The target is the molybdate ABC transporter substrate-binding protein from Colwelliaceae.

Target sequence: MVTIRLLLLCIATFASTHSIAFNNDTLRVASSANFAKPVEALLAEFAKQHPHRPMISVASTGVLYQQLRHGAPFDIFFAADIRRPQLLEQQGLIEEHHRKTYAIGQIALWSNTQKGPISLADLQDYKGRIAMAAPHLAPYGNAAKQVLVKRNLWRYFHQQLITGNNINQTYQQTLTGAVDYGFISYSQLLTSTQGNGVLIDNSLHTPLEQQVVVLKNAANLELARKFYQYVLSEQGQKIIADFGYLTADKATDAVPVSDQADSLPPNNGTKPATQTKKTQ

Starting minibinder sequence: MAIYKVDIDGNELIVLVPEGTSLKEVKEQIREYRKNSIFAEDIPEDRIKVYYSYPDGRKEFIGTLDEL

Co-folded model of the target and the binder:
Amino acid sequence: MVTIRLLLLCIATFASTHSIAFNNDTLRVASSANFAKPVEALLAEFAKQHPHRPMISVASTGVLYQQLRHGAPFDIFFAADIRRPQLLEQQGLIEEHHRKTYAIGQIALWSNTQKGPISLADLQDYKGRIAMAAPHLAPYGNAAKQVLVKRNLWRYFHQQLITGNNINQTYQQTLTGAVDYGFISYSQLLTSTQGNGVLIDNSLHTPLEQQVVVLKNAANLELARKFYQYVLSEQGQKIIADFGYLTADKATDAVPVSDQADSLPPNNGTKPATQTKKTQ
Amino acid sequence: MAIYKVDIDGNELIVLVPEGTSLKEVKEQIREYRKNSIFAEDIPEDRIKVYYSYPDGRKEFIGTLDEL
Repeated sequence: MVTIRLLLLCIATFASTHSIAFNNDTLRVASSANFAKPVEALLAEFAKQHPHRPMISVASTGVLYQQLRHGAPFDIFFAADIRRPQLLEQQGLIEEHHRKTYAIGQIALWSNTQKGPISLADLQDYKGRIAMAAPHLAPYGNAAKQVLVKRNLWRYFHQQLITGNNINQTYQQTLTGAVDYGFISYSQLLTSTQGNGVLIDNSLHTPLEQQVVVLKNAANLELARKFYQYVLSEQGQKIIADFGYLTADKATDAVPVSDQADSLPPNNGTKPATQTKKTQ
Repeated sequence: MAIYKVDIDGNELIVLVPEGTSLKEVKEQIREYRKNSIFAEDIPEDRIKVYYSYPDGRKEFIGTLDEL
């Protein structure tokens, strides 16, 4: 008489608690590092009509994308590219009809060690290190790489980079003088009170078309949709433009004559003239 | 709005709360984020730096997360 004792392994699996229950007034924002200051300003203004407690996770687009693929509980994501928003949509992670271009980014070359005006041409004879965001993680880092490739400088500088995990780290590396030159966002240049910088011609890289998505599993979906709409509104777009971004409908408007004031004449004595790019 | 900036191994968490929110509440929000982040869950609390951010962009170090 052999008594077989079956050990019943009761595995009590709780439903994943990865969706943390904040208050209904919590908005969880994933923001690419270039957009951190603009999204803070947007949220502060949005809060006047829609009180909430935002929490912003700031990292490169690639890092945030990996977090989202693994179920990180964000409500809304501000990417610095189209590709990762498209991948999230293909993976069924996006709230239907909630993926749109919110801005066209711009990059700059910046120095906190050079005492006068700088230009991209200064890199031709420069022998030191430069800073940029990691190209495989940050779309702004990839754009900086494209600039160096187009100027025939990448072969030299790819062995002399200091890479940041995101463009805010790149800004800090350049600010502290760890390098003489760093590729930062134009938004960072406009908000900086130190150093000297130059806007990089948009023709030197593929457009930094930046997309926003609302996540399908957003814990505060109604608030996320309202903020998405606010970002795309005239008021939201004005704040974004004030931080040095182009709108999607202005991406082809490279002529500077209409971007300062309605009736200002063309500047004959002002240095940085941006020429119209004629692309089809 | 009061703005707290949190450095977690070179990445940043920005916590925007109403004026007058206690540091205890801010600490609790950061801990909930950390628990659910595959990049932050392994970072010890004494390595997570918390700053108060002024409107002019200056940051004031408040303490590490364990000290709040």

Every structure and binding outcome here comes from computation, not from experiment.

## Trial 1: Glu25

The first edit changes binder glutamate 25 to aspartate. The glutamate, in the first helix, forms a salt bridge with target Arg53. Computed binding is about the same, so the starting sequence remains the working design. The shorter aspartate makes no steady contact, and binder Val15, Pro18 and Gln29 lose theirs, suggesting that these interactions contribute little.

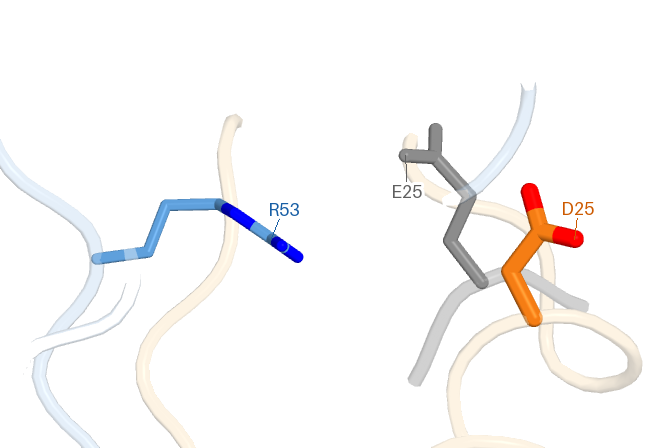
Glutamate 25 to aspartate near target Arg53, with the old side chain gray, the new one orange and the target blue. Each close-up shows one of several predicted models, with close polar atoms joined by dashes; a bond that most other predictions lack is treated as absent in the text.

## Trial 2: Lys5

On the binder's first strand, Lys5 forms a salt bridge with target Glu40. Changing lysine 5 to proline is predicted to impair binding severely, and the edit is dropped. The variant cannot be placed reliably on the target. Proline removes both the charge and a backbone hydrogen-bond donor, so it may disrupt the strand as well as the bridge.

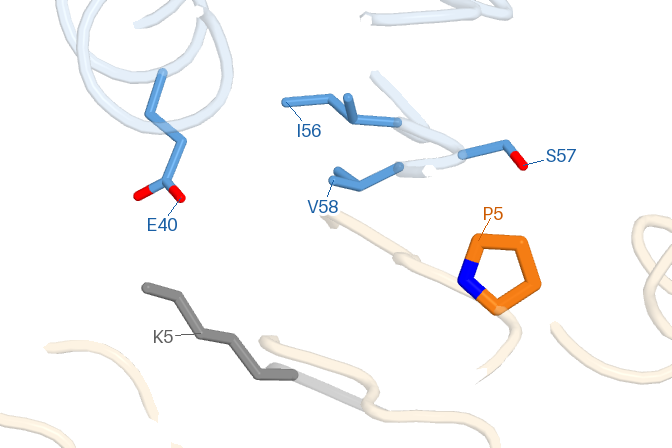
Lysine 5 to proline, overlaid on the earlier pose, with target Glu40 and Ile56 through Val58.

## Trial 3: Phe39

Phenylalanine 39 to isoleucine replaces a binder loop residue that rests against target Val63 and Gln67. Computed binding goes up sharply, and this becomes the working design. Ile39 touches Gln67, while binder Ile38 gains contact with target Gln66 and binder Val15 leaves target Met55. The smaller side chain may let the loop settle against the target helix.

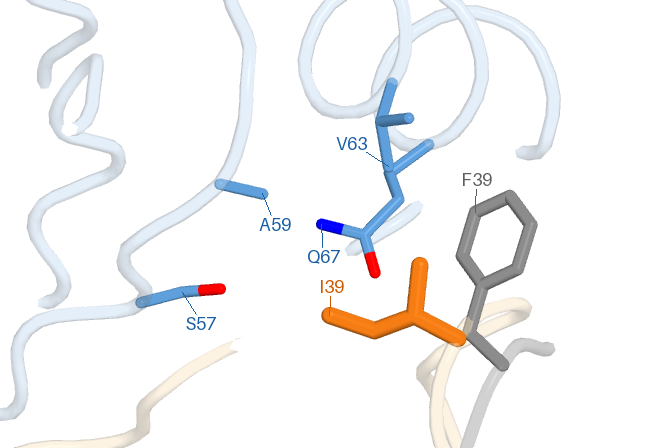
Phenylalanine 39 to isoleucine, with target Val63 and Gln67.

## Trial 4: Lys5

Lysine 5 to arginine alters the binder's partner for target Glu40. The variant is superior by the score and is carried forward. The salt bridge persists, and binder Leu13 gains contact with target Ser57. Arginine's longer reach and broad charged group probably suit the carboxylate.

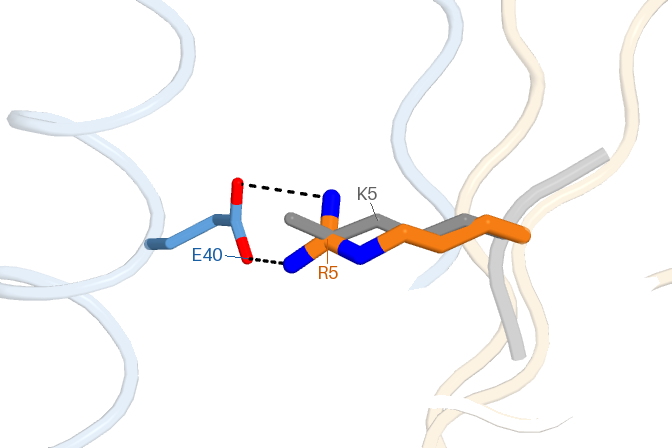
Lysine 5 to arginine, with target Glu40.

## Trial 5: Ile38

Binder loop residue Ile38 lies against target Gln66, Gln67 and His70. With the edit isoleucine 38 to leucine, computed binding goes down steeply, so isoleucine stays. Leucine keeps the other two contacts but loses Gln66. Because these side chains are isomers, the likely cause is shape: isoleucine branches closer to the backbone.

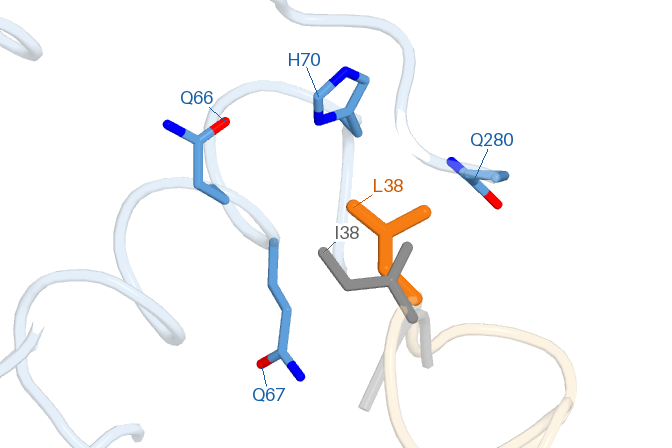
Isoleucine 38 to leucine, with the old binder overlaid on the new pose beside target Gln66, Gln67 and His70.

## Trial 6: Asn36

Asparagine 36 to glutamine lengthens a binder helix residue that touches target Pro73. The result is inferior by the score and is set aside. Glutamine still touches Pro73, so the contacts do not explain the decline.

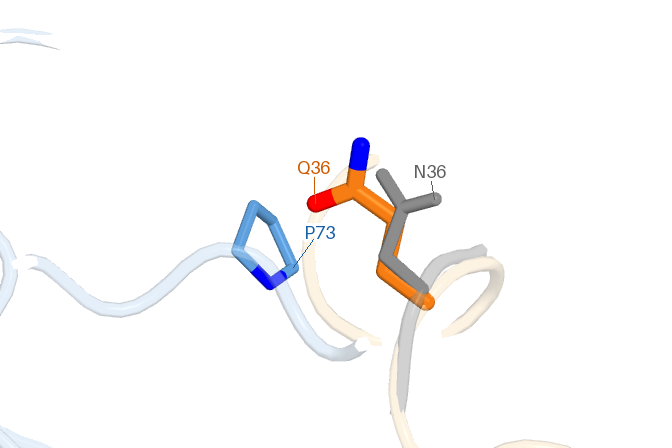
Asparagine 36 to glutamine, with target Pro73.

## Trial 7: Arg5

Arginine 5 to glutamine puts a neutral amide where the binder pairs with target Glu40. Computed binding goes down markedly, and arginine is retained. Glutamine finds no stable partner. Binder Leu16 gains target Ile56, but binder Tyr33 and Ile38 lose target Phe74 and His70, respectively. The missing charge pair is the likeliest cause.

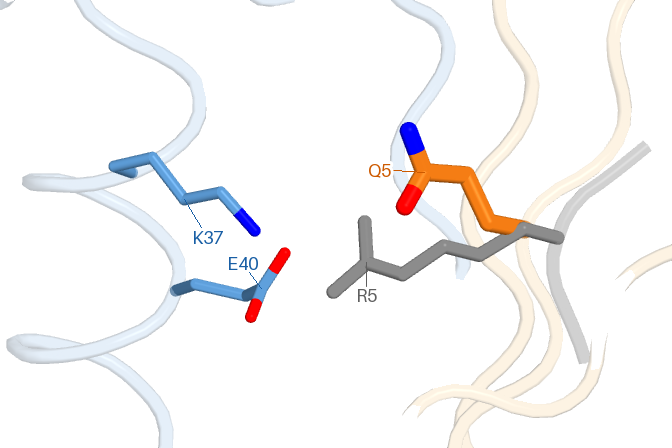
Arginine 5 to glutamine, with target Lys37 and Glu40.

## Trial 8: Asn11

On the binder's second strand, Asn11 touches target Ala59 and hydrogen-bonds to target Asn166. Asparagine 11 to tyrosine is far inferior by the score and is discarded. No dependable arrangement of the complex emerges. The large ring probably cannot fit where the small amide makes its bond.

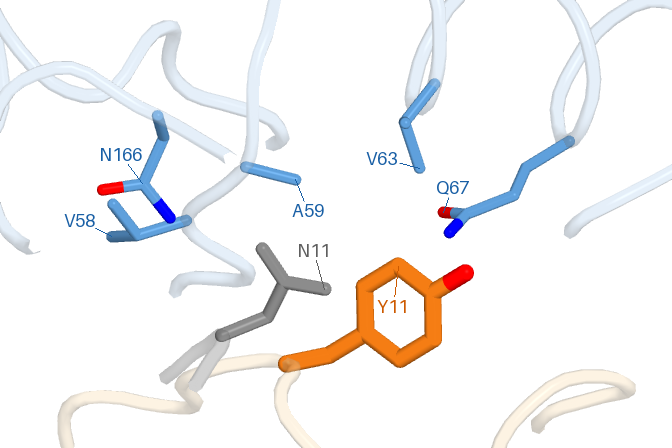
Asparagine 11 to tyrosine, with target Val58, Ala59 and Asn166.

## Trial 9: Arg5

Arginine 5 to isoleucine swaps the binder's salt-bridge partner for target Glu40 for a branched hydrophobic residue. This is predicted to impair binding greatly, and the working design stands. Ile5 has no lasting contact, the binder shifts, and its Leu16 loses a backbone hydrogen bond to target Pro54. Packing against target Ser57 and Phe74 also diminishes. Isoleucine's preference for strands apparently cannot make up for the charge.

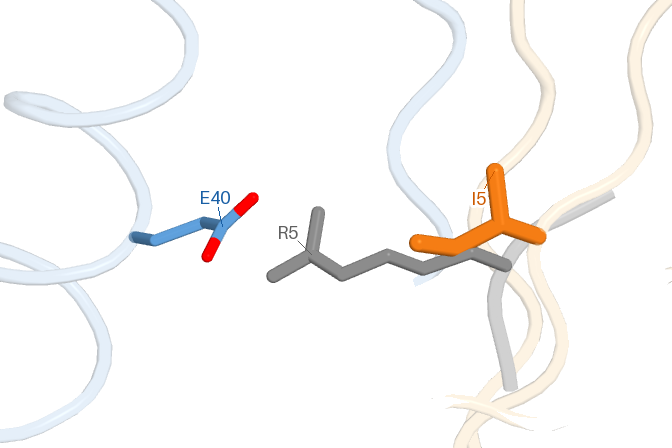
Arginine 5 to isoleucine, with target Glu40.

## Trial 10: Glu12

Binder Glu12, on the second strand, shares a backbone hydrogen bond with target Val58. On changing glutamate 12 to tyrosine, computed binding goes down sharply, and the edit is rejected. Tyrosine keeps that bond, lies against target Val58 and Asn168, and hydrogen-bonds to the latter. However, binder Arg5 loses its bridge to target Glu40, which may outweigh these local gains.

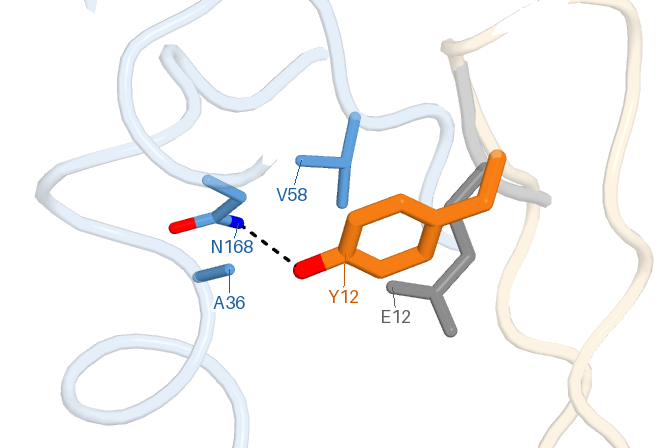
Glutamate 12 to tyrosine, with target Ala36, Val58 and Asn168.

## Trial 11: Leu16

Farther along that strand, binder Leu16 meets target Pro54 through packing and a backbone hydrogen bond. Leucine 16 to tyrosine is predicted to improve binding and joins the working design. Tyrosine keeps both interactions and adds target Arg53. A flat ring against arginine plausibly more than repays the packing lost by binder Leu13 on target Ser57 and binder Tyr33 on target Phe74.

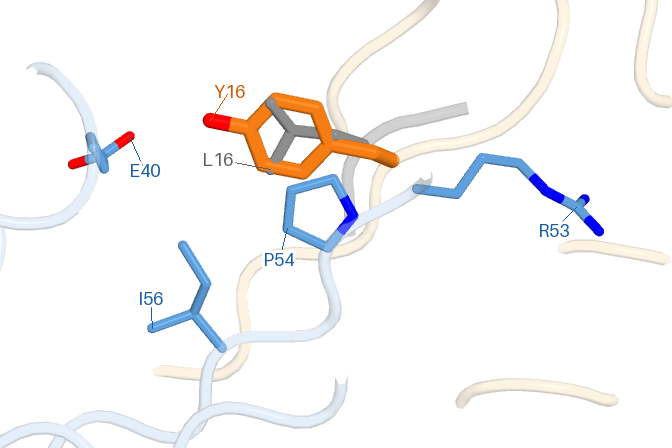
Leucine 16 to tyrosine, with target Arg53 and Pro54.

## Trial 12: Leu13

Leucine 13 to methionine changes a binder strand residue resting on target Met55. By the score the variant is inferior, so leucine remains. Methionine still reaches Met55, but binder Tyr33 stops packing against target Ser57. The more flexible chain may support its surroundings less firmly.

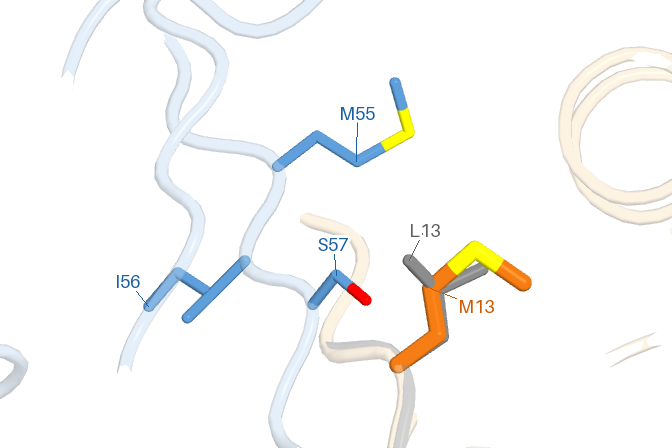
Leucine 13 to methionine, with target Met55, Ile56 and Ser57.

## Trial 13: Asp9

Binder loop residue Asp9 hydrogen-bonds through its backbone to target Asn165. Aspartate 9 to asparagine leaves computed binding essentially level and is not adopted. The bond survives, as expected for a backbone interaction, and the side-chain charge seems unimportant.

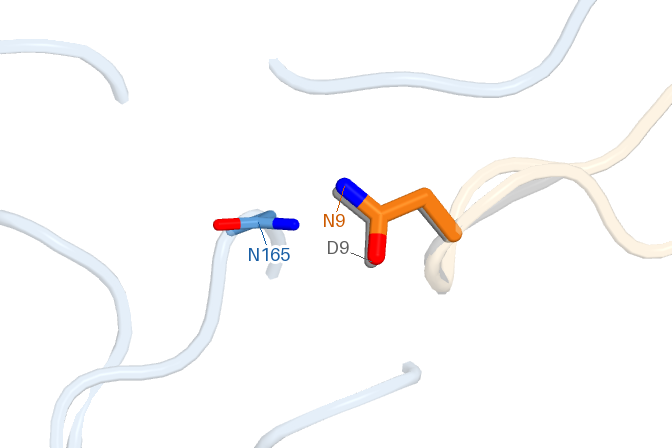
Aspartate 9 to asparagine, with target Asn165.

## Trial 14: Ile14

In the middle of the second strand, binder Ile14 touches target Glu40 and Ile56 and bonds to the backbone of Ile56. Isoleucine 14 to phenylalanine is comparable by the score, so the working design is unchanged. The ring retains these interactions and adds target Ala36 and Val58, while binder Glu12 gains a hydrogen bond to target Asn168. Why the extra contacts bring no benefit is unclear.

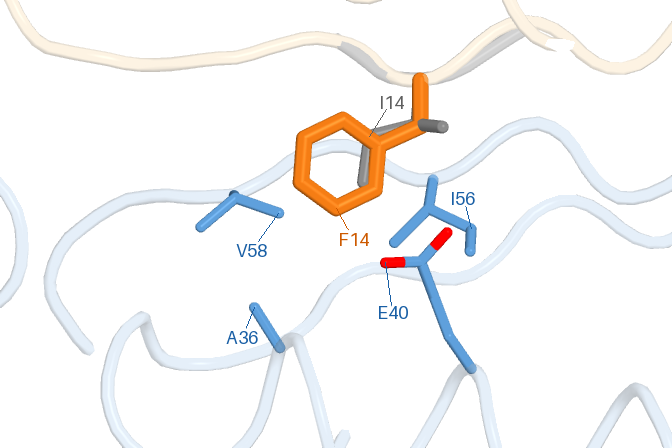
Isoleucine 14 to phenylalanine, with target Ala36, Glu40, Ile56 and Val58.

## Trial 15: Leu13

Leucine 13 to glutamine makes the binder side chain beside target Met55 polar. The edit is predicted to impair binding strongly and is not kept. Glutamine only grazes target Ile56 and Ser57. Binder Ser37 also loses its hydrogen bond to target Gln67, and binder Ile38 leaves target Gln66. Together with the methionine result, this suggests that both hydrophobicity and leucine's shape matter.

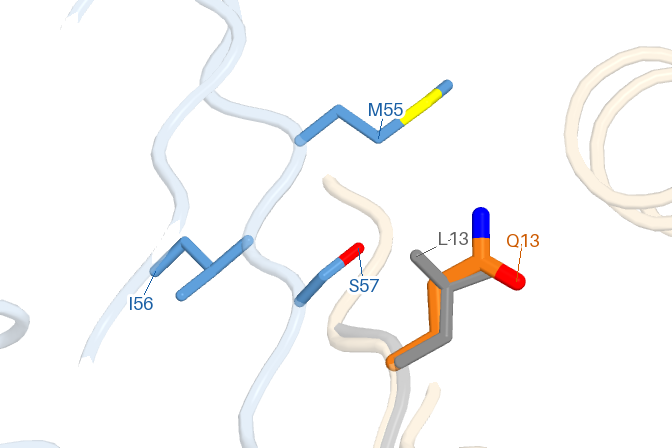
Leucine 13 to glutamine, with target Met55, Ile56 and Ser57.

## Trial 16: Tyr33

From the first helix, binder Tyr33 leans on target Ser57 and hydrogen-bonds to it. After the edit tyrosine 33 to glutamine, computed binding goes down, so tyrosine stays. Glutamine instead touches target Met55 and bonds to the backbone of target Ile56. Nearby contacts rearrange: binder Leu13 moves from Met55 to Ser57, and binder Tyr16 trades its backbone bond with target Pro54 for one to target Arg53. The ring may help keep the paired strands aligned.

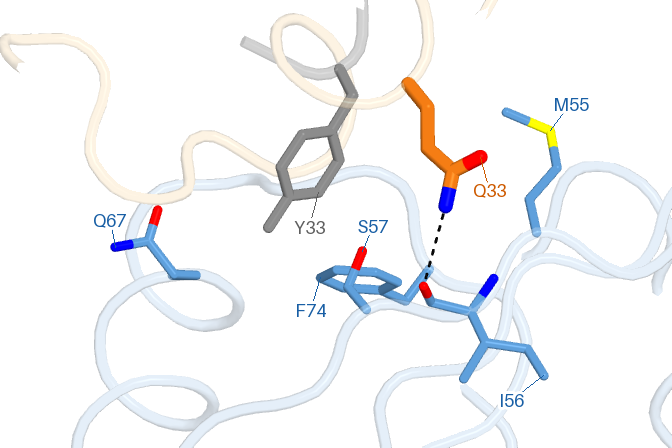
Tyrosine 33 to glutamine, with target Met55, Ile56 and Ser57.

## Trial 17: Arg5

Arginine 5 to glutamine returns, now in a binder carrying Tyr16, and again replaces the partner of target Glu40. The variant is inferior by the score and is dropped. Glutamine once more holds no steady contact, supporting the inference that this site favors a positive charge.

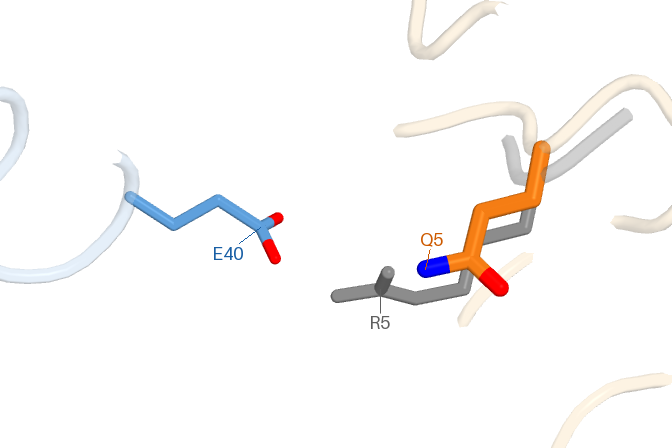
Arginine 5 to glutamine, with target Glu40.

## What the predictions favor

The best design combines phenylalanine 39 to isoleucine, lysine 5 to arginine and leucine 16 to tyrosine. It is far superior to the start by the score, and its interface is predicted with confidence.

Final sequence: MAIYRVDIDGNELIVYVPEGTSLKEVKEQIREYRKNSIIAEDIPEDRIKVYYSYPDGRKEFIGTLDEL

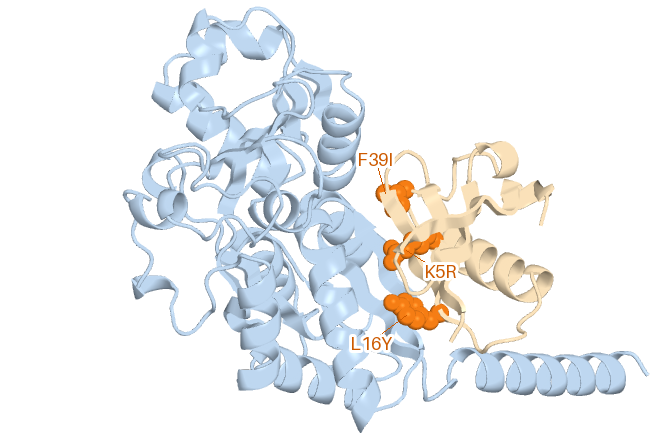
The final complex, with the target pale blue, the binder pale orange and the changed side chains as orange spheres.

The predictions favor a binder strand whose backbone at positions 12, 14 and 16 pairs with target Val58, Ile56 and Pro54. Around it, they favor arginine at binder position 5 for target Glu40, a small amide at 11 for target Asn166, leucine at 13 for target Met55, and tyrosines at 16 and 33 for target Arg53 and Ser57. Isoleucines at 38 and 39 suit the target helix bearing Val63, Gln66 and Gln67. Binder positions 9, 14 and 25 tolerate the substitutions tried.

The predictions disfavor an uncharged residue at binder position 5, tyrosine at 11 or 12, methionine or glutamine at 13, glutamine at 33 or 36, and leucine at 38. Preserving the salt bridge, strand pairing and side-chain fit appears to matter more than simply adding contacts.